The target was an acyl carrier protein from Clostridia.

Target sequence: MELEKIREILVEQLGVSEDEIDLNSSLTDDLGADSLDLVELVMAMEQEFDIEIHDEDAENIQTVGDAVNYVKEKAL

Starting antibody Fv, numbered sequentially along each chain: VH: EVQLVESGGSVVQPGRALRLSCAASGITGRVIDSYWVRQAPGKGLEWLGVILDLINTTYYADSVKGRFTISRDNSKNTLYLQMNSLRIEDTAVYYCAKRLYDYEDPHNYVTVWGQGTTVTVSS VL: QSVLTQPRSVSGSPGQSVTISCTGTSSDVRLFRRLSWYQQHPGKAPKFMIYDVSKRASGVPDRFSGSKSGNTASLIISGLQAEDEADYYCSSFAGGFRLVFGGGTQLTVL

A model of the two together, with the target as the first chain:
């Protein structure tokens, strides 16, 4: 499940608890990601889901839900 | 070999505008962020602003907010600093810098600096 | 705002060790999460030396090291050489994406 995998990545990368993460969580404002955290998140998503995320697509990934939806769309 | 080259520095009168460029070459990793830093004669380093390359978002220092604008042209691998309403205190060497992620070396990023371009604001 | 405070100058003799401090003026523990050190010779661009408090950038001699204790980060230079005479800046992030520099420390090698 995409959400469960993304939650695991966020816990690993940001050190947040699973309880802090929901679909409307802002990666920067709510979960405290900095610039490097965002790059590492994108790379972890690419590796986990075997996809390529171009920078022009990545700029639309601002919430956990955005990340989940992007991965779901690419899997189709 | 990543290289950043600034250009566009000149001598201008107060109140005028100037655009600086930062041409990048040799980038092989993902860009984390890009920023401008200046150094007035005999002074320390002053951060001016950043573009978060991944999410295409900019932030500025209070000292230049509203007067300076950071933009980029990815087709030319070039970062820009548009400086409006220049003041005498904007006289400085202007550096661009980029943080680059190194896919082959875990835990690593590098900060690469250009050599700087000089802006002198005088009447 | 001076979020990071450095001594104005330090000095040492060739072969000695010196420490350059960088003290945060706030209790924000994130201030030292990605603290970096830069070396700048006169007329030159800053050179990336230390990042994430203690990691050496590629090509930096192991006589340069970084550490932190409490609200102070330190750049430690052992085996001083004449070419180490330069200005040194610490840098980190305050409030998310705002990058801050310390005021710089002039190292003189006597």
């Amino acid at each position: 499940m995409e959400l469960e995998k993304i939650r695991e990545i966020l816990v690993e990368q940001l050190g947040v608890s699973e309880d802090e993460i929901d679909l409307n969580s802002s990666l920067t404002d709510d979960l405290g990601a900095d610039s490097l955290d965002l790059v590492e998140l994108v790379m972890a998503m690419e590796q986990e889901f075997d996809i390529e995320i171009h920078d022009e697509d990545a700029e639309n990934i601002q919430t956990v839900g955005d990340a989940v939806n992007y991965v779901k769309e690419k899997a189709l | 070999e990543v290289q950043l080259v600034e250009s566009g520095g000149s001598v201008v009168q107060p109140g005028r505008a100037l655009r600086l460029s930062c041409a990048a070459s040799g980038i092989t990793g993902r860009v984390i962020d890009s920023y401008w830093v200046r150094q007035a004669p005999g002074k320390g380093l002053e951060w001016l602003g950043v573009i978060l390359d991944l999410i295409n978002t900019t932030y500025y220092a209070d000292s230049v907010k509203g007067r300076f604008t950071i933009s980029r042209d990815n087709s030319k691998n070039t970062l820009y600093l548009q400086m409006n309403s220049l003041r005498i205190e904007d006289t400085a060497v202007y550096y661009c810098a980029k943080r680059l992620y190194d896919y082959e070396d875990p835990h690593n990023y590098v900060t690469v600096w250009g050599q700087g371009t000089t802006v002198t604001v005088s009447s | 705002q001076s979020v990071l405070t450095q001594p104005r100058s330090v000095s040492g003799s060739p072969g000695q060790s010196v420490t350059i401090s960088c003290t945060g003026t706030s209790s924000d523990v994130r201030l030292f999460r990605r603290l970096s050190w830069y070396q700048q010779h006169p007329g030159k661009a800053p050179k990336f030396m230390i990042y994430d408090v203690s990691k050496r950038a590629s090509g930096v001699p192991d006589r340069f090291s970084g550490s932190k204790s409490g609200n102070t980060a330190s750049l430690i230079i052992s085996g001083l050489q004449a070419e180490d005479e330069a200005d040194y800046y610490c840098s980190s992030f305050a409030g998310g994406f705002r990058l801050v520099f310390g005021g710089g420390t002039q190292l003189t090698v006597l």

Everything said here about structures and binding derives from computed predictions, not measurements.

Variant 1, heavy-chain L54F, ranked lower than the starting design, which served as the initial template. In CDR-H2, the leucine lay against target L38, V39, V42 and A58, and its backbone formed a hydrogen bond with that of target E59. Phenylalanine reached the same hydrophobic patch but lost the hydrogen bond, suggesting that the ring was harder to accommodate.

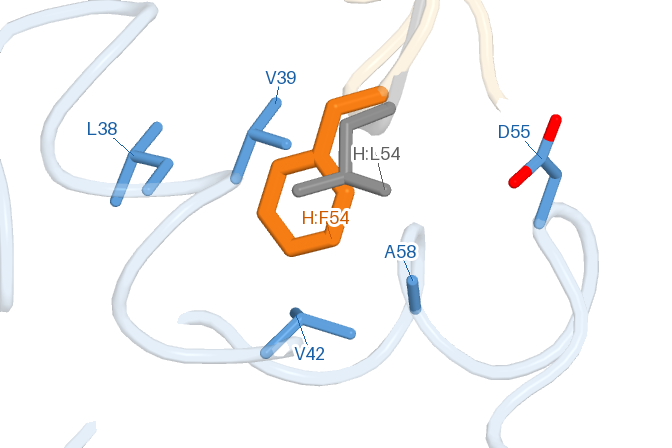
Heavy-chain L54F beside target L38, V39, V42, D55 and A58, with the old side chain in gray, the new one in orange and target residues in blue. Here and below, any dashes link polar atoms that lie close in one sampled model; some don't hold up in repeat predictions, and the text doesn't count them.

Variant 2 combined heavy-chain R30G/L54M/Y101D and was expected to be a weaker binder than the template. In CDR-H1, R30 had formed salt bridges with target E46 and D55, touched V39 and hydrogen-bonded to the I53 backbone. In CDR-H3, Y101 had covered target L36, V39, E40 and M43. The variant could not be placed reliably on the target. Removing a cation and adding an anion near an acidic surface was plausibly costly, but no mutation could be singled out.

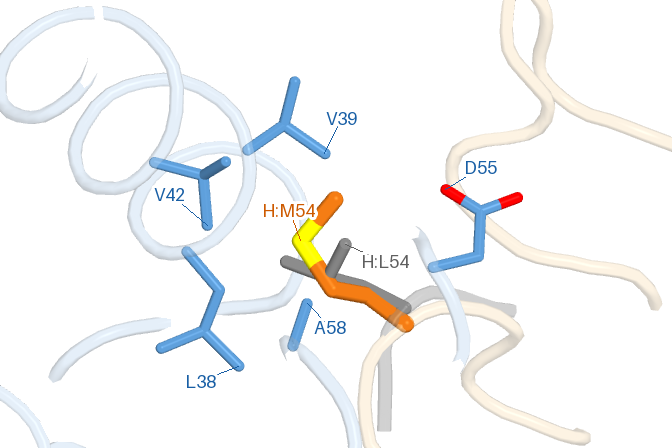
Heavy-chain L54M with target L38, V39, V42, D55 and A58.

Variant 3, light-chain R33D, scored about level with the template and was not retained. The CDR-L1 arginine had paired with target D34 and D37, whereas aspartate made no lasting contact. Light-chain R30 gained a salt bridge to target D34, which may have offset the charge reversal.

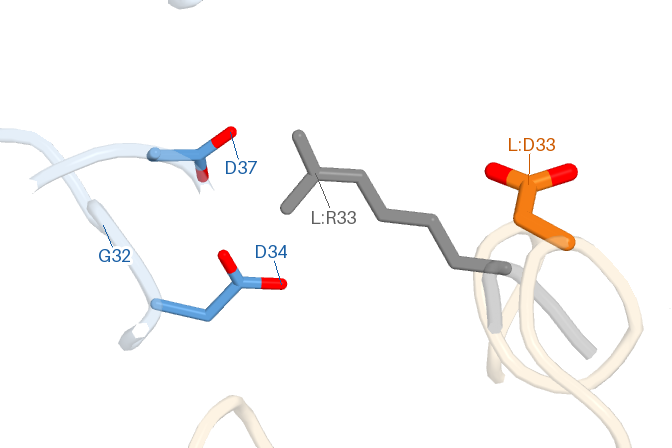
Light-chain R33D near target G32, D34 and D37.

With heavy-chain Y101L, variant 4 had an essentially unchanged predicted affinity, and the template was kept. Of the tyrosine's contacts, leucine preserved only that with target M43, which heavy-chain P106 now also touched. A smaller hydrophobic side chain apparently sufficed here.

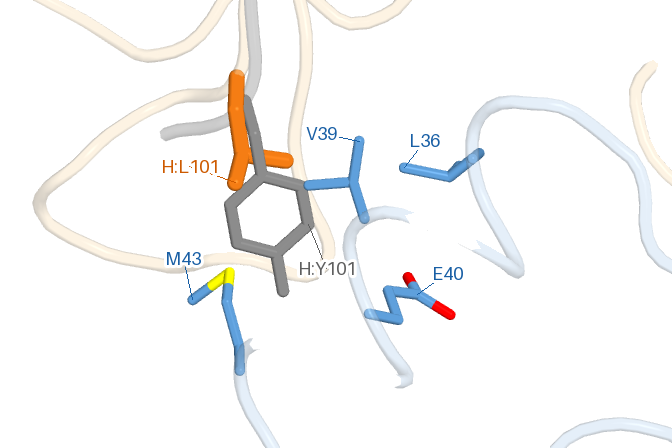
Heavy-chain Y101L with target L36, V39, E40 and M43.

Variant 5, heavy-chain L52V, ranked higher and became the template. Leucine at this CDR-H2 position had only grazed target S35, while valine packed against it. The shorter, β-branched side chain may have let the loop settle more closely against this small helical residue.

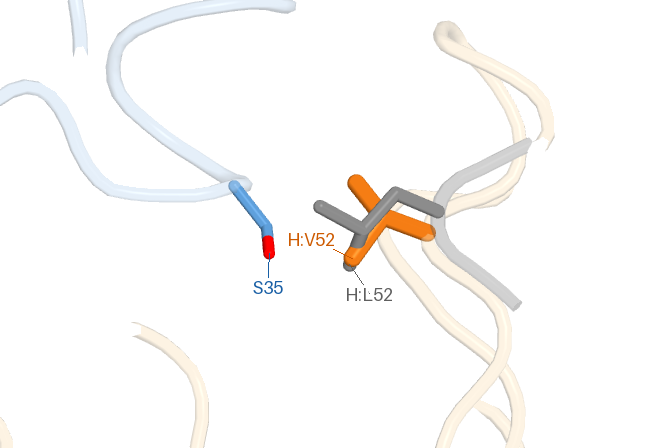
Heavy-chain L52V beside target S35.

Heavy-chain N56P, in variant 6, scored below the new template. Both asparagine and proline rested against target E59, so the direct contact did not explain the decline. Elsewhere, some contacts formed, but heavy-chain R30 lost its hydrogen bond to the target I53 backbone and heavy-chain Y101 left target L36. Proline's constrained backbone may have altered how CDR-H2 sat.

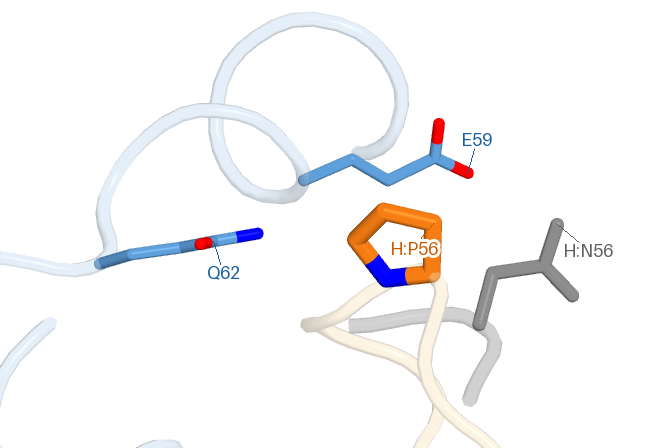
Heavy-chain N56P near target E59 and Q62.

Predicted affinity was lower for variant 7, light-chain R33H. The salt bridges to target D34 and D37 gave way to a hydrogen bond with D37, while heavy-chain R30 lost target E46 and heavy-chain Y101 lost target L36 and E40. Since aspartate had been tolerated here, loss of positive charge was an insufficient explanation. The compensating bridge from light-chain R30 did not appear with histidine, which may have mattered.

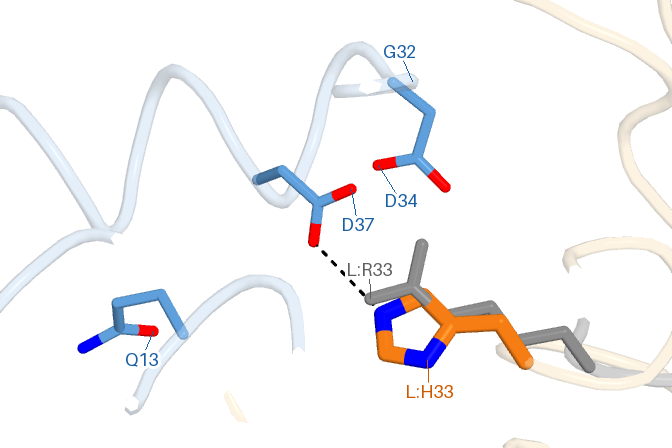
Light-chain R33H with target Q13, G32, D34 and D37.

Variant 8 carried heavy-chain R99Y/Y109I and light-chain F97W; it ranked alongside the template and was set aside. In CDR-H3, Y99 packed against target L36, which the arginine had scarcely reached, and I109 maintained the contact with that same leucine. In CDR-L3, tryptophan covered target T28, D34 and S35 as phenylalanine had. Heavy-chain D33 and N56 stopped packing against target S35 and E59, respectively, so gains and losses may have cancelled.

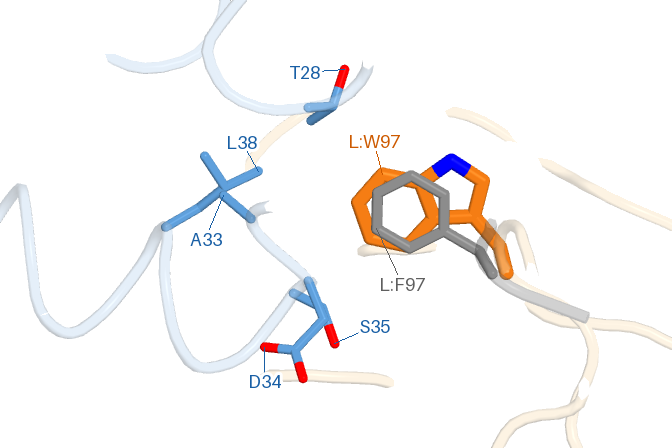
Light-chain F97W with target T28, A33, D34, S35 and L38.

Variant 9, heavy-chain Y101R, was expected to be a weaker binder. Arginine still touched target M43 and hydrogen-bonded to the target E40 backbone, but the antibody shifted. Heavy-chain I32 moved from target S35 and L36 to M43, and heavy-chain D33 lost its hydrogen bond to target S35. Given the tolerance for leucine, a long, charged side chain seemed poorly suited to this largely hydrophobic site.

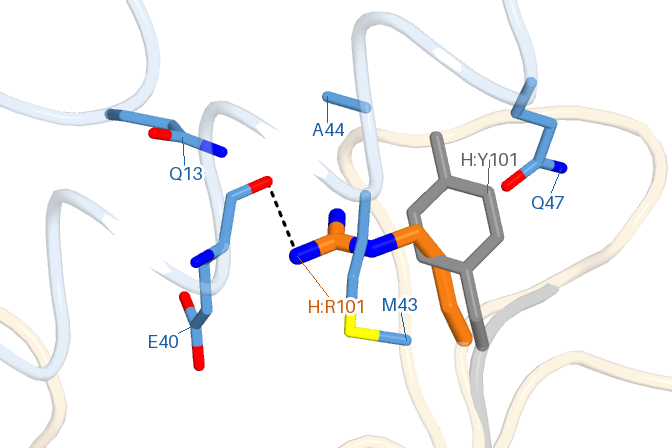
Heavy-chain Y101R with target Q13, E40, M43, A44 and Q47, the old binder superimposed on the new pose.

Heavy-chain Y109H left variant 10 scoring about the same as the template, which remained in place. Histidine lay against target L36 just as tyrosine had, suggesting that this contact did not depend on a particular ring.

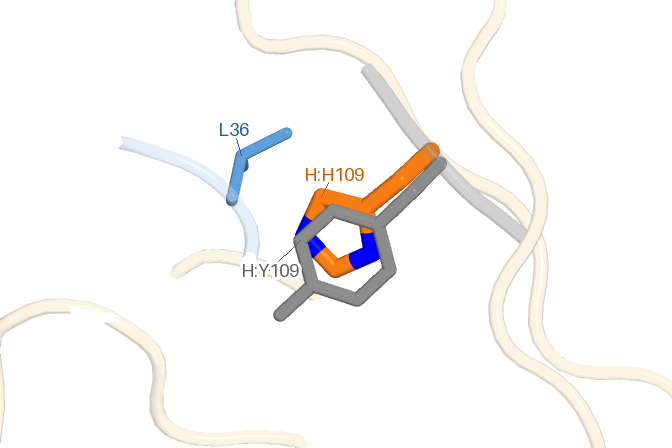
Heavy-chain Y109H beside target L36.

Variant 11, heavy-chain L54W, ranked lower. Tryptophan kept target V39, V42 and A58 but exchanged L38 for M43 and D55. The pose shifted, again pulling heavy-chain I32 away from target S35 and L36 and breaking the hydrogen bond from heavy-chain D33 to target S35. Together with the phenylalanine result, this implied that aromatic bulk fitted the patch less well than leucine.

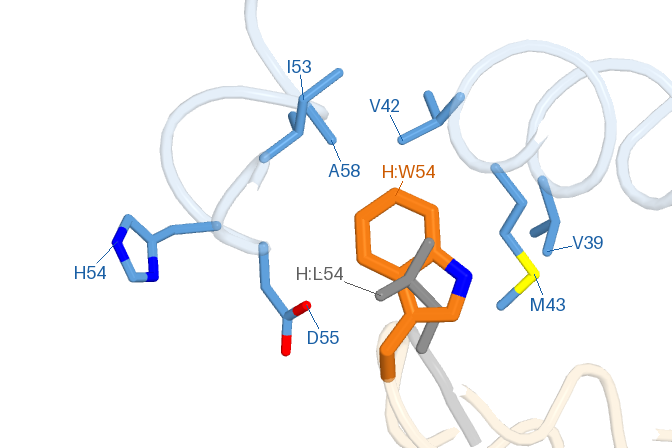
Heavy-chain L54W with target V39, V42, M43, I53, H54, D55 and A58, the old binder superimposed on the new pose.

In variant 12, heavy-chain V52L/L54Q and light-chain R34K scored far below the template. No dependable complex was predicted. The mutations reversed the favorable valine substitution beside target S35, put a polar amide where leucine had met the hydrophobic patch, and replaced a CDR-L1 arginine that had bridged target D34 and D37 and leaned on L36. Each could have contributed, but their effects were not separable.

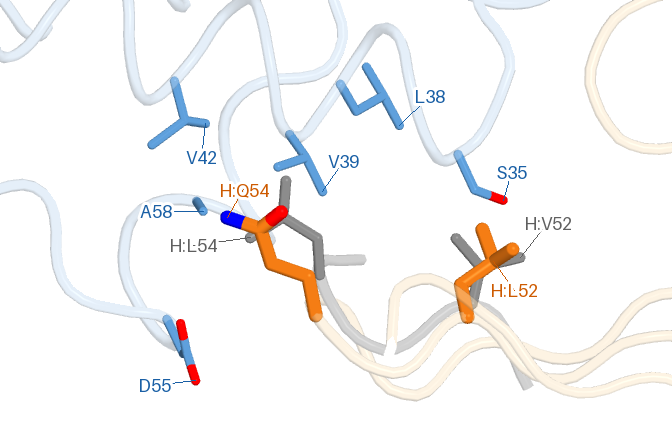
Heavy-chain V52L/L54Q with target S35, L38, V39, V42, D55 and A58.

Variant 13, light-chain F97K, had a lower predicted affinity. Lysine formed a salt bridge with target D29 but gave up the phenylalanine's packing against target T28, D34 and S35. Heavy-chain R30 also lost target E46 and I53, and heavy-chain Y101 lost target L36. An ion pair made by a flexible side chain apparently did not repay these losses.

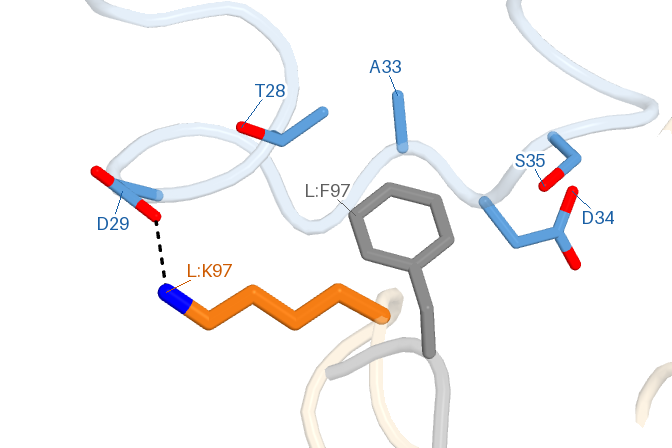
Light-chain F97K with target T28, D29, A33, D34 and S35.

Heavy-chain N56F/Y101N/H107Q made up variant 14, which ranked lower than the template. F56 stayed against target E59, but N101 only brushed target L36, V39 and M43. In CDR-H3, Q107 did not reproduce the histidine's hydrogen bond to target E40. A looser fit of this loop was a plausible cause, although the mutations were not tested individually.

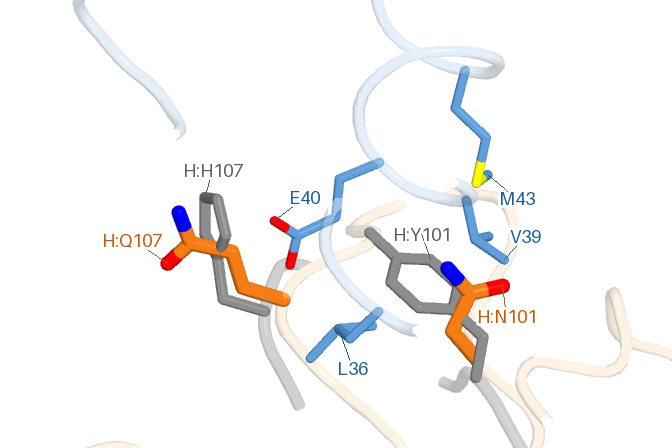
Heavy-chain Y101N/H107Q with target L36, V39, E40 and M43.

Variant 15, light-chain F97P, was expected to be a stronger binder and replaced the template. Proline released target D34 and S35 but stayed against T28, which gained a hydrogen bond from heavy-chain Y59. Heavy-chain P106 reached target M43 and light-chain R34 paired with target E40, while heavy-chain R30 and Y101 lost contacts. Apart from the Y59 bond, these surrounding changes had also accompanied lysine. The advantage may therefore have come from retaining and reinforcing the contact with target T28, or from stiffening CDR-L3.

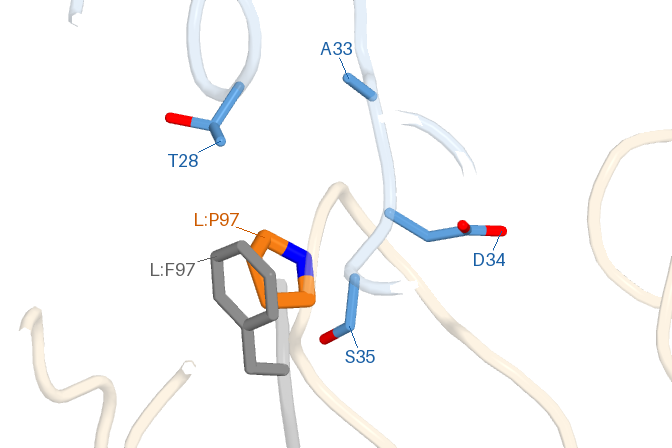
Light-chain F97P with target T28, A33, D34 and S35.

Variant 16, heavy-chain G29L/D53E with light-chain G95K, scored above the template and was adopted. Neither heavy-chain position contacted the target consistently before or after mutation. Light-chain K95 came marginally within reach of target D29, which glycine had not, while heavy-chain I32 and L54 lost contact with target V39. These contacts did not account for the gain, and no single mutation could be credited.

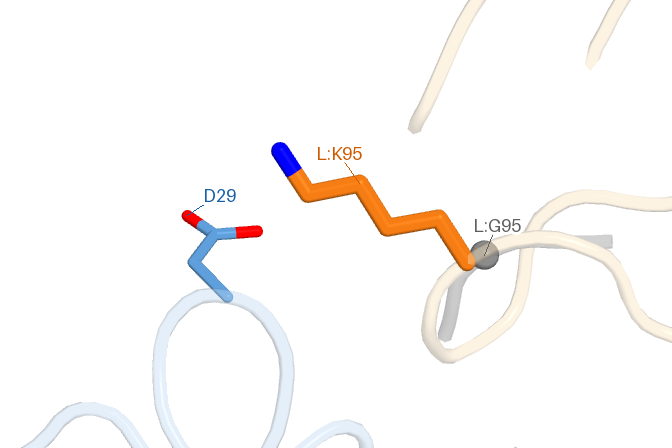
Light-chain G95K near target D29.

Variant 16 was the best design overall, carrying heavy-chain G29L/L52V/D53E and light-chain G95K/F97P. It ranked far higher than the starting design, and its interface was predicted with confidence.

Final sequence: VH: EVQLVESGGSVVQPGRALRLSCAASGITLRVIDSYWVRQAPGKGLEWLGVIVELINTTYYADSVKGRFTISRDNSKNTLYLQMNSLRIEDTAVYYCAKRLYDYEDPHNYVTVWGQGTTVTVSS VL: QSVLTQPRSVSGSPGQSVTISCTGTSSDVRLFRRLSWYQQHPGKAPKFMIYDVSKRASGVPDRFSGSKSGNTASLIISGLQAEDEADYYCSSFAKGPRLVFGGGTQLTVL

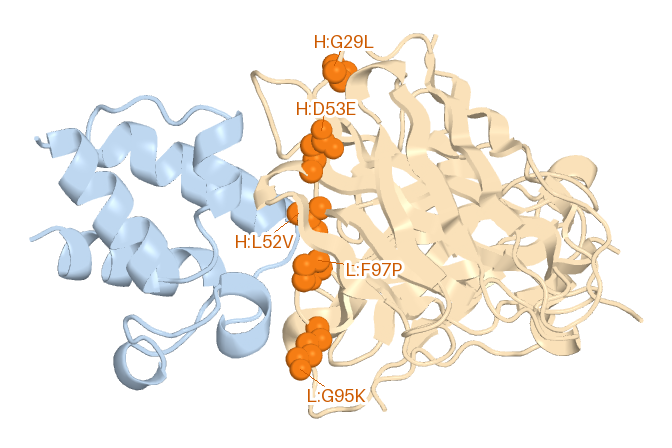
The final complex, with the target in pale blue, the antibody in pale orange and side chains differing from the start as orange spheres.

Overall, the predictions favored a binder that covered the hydrophobic face of the target helix from S35 to M43 and met the surrounding acidic residues with cations and hydrogen-bond donors. At the center, they favored leucine at heavy-chain 54, against target L38, V42 and A58, and valine at heavy-chain 52, against target S35. Heavy-chain I32 and D33 also held target S35, by packing and hydrogen bonding. Heavy-chain 101 accepted tyrosine or leucine, and heavy-chain 109 accepted tyrosine or histidine against target L36. At light-chain 97, compact proline beside target T28 was preferred.

Around this core in the final model, light-chain R34 paired with target D34, D37 and E40, light-chain R98 with target D29, and heavy-chain R30 with target D55. Heavy-chain N56 and H107 hydrogen-bonded to target E59 and E40, respectively. Light-chain R33 also bridged target D34 and D37, though it had proved replaceable by aspartate.

The predictions disfavored aromatic residues at heavy-chain 54, proline at heavy-chain 56, arginine at heavy-chain 101, histidine at light-chain 33 and lysine at light-chain 97. Despite the target's acidity, they gave no support to trading a packed hydrophobic side chain for a positive charge.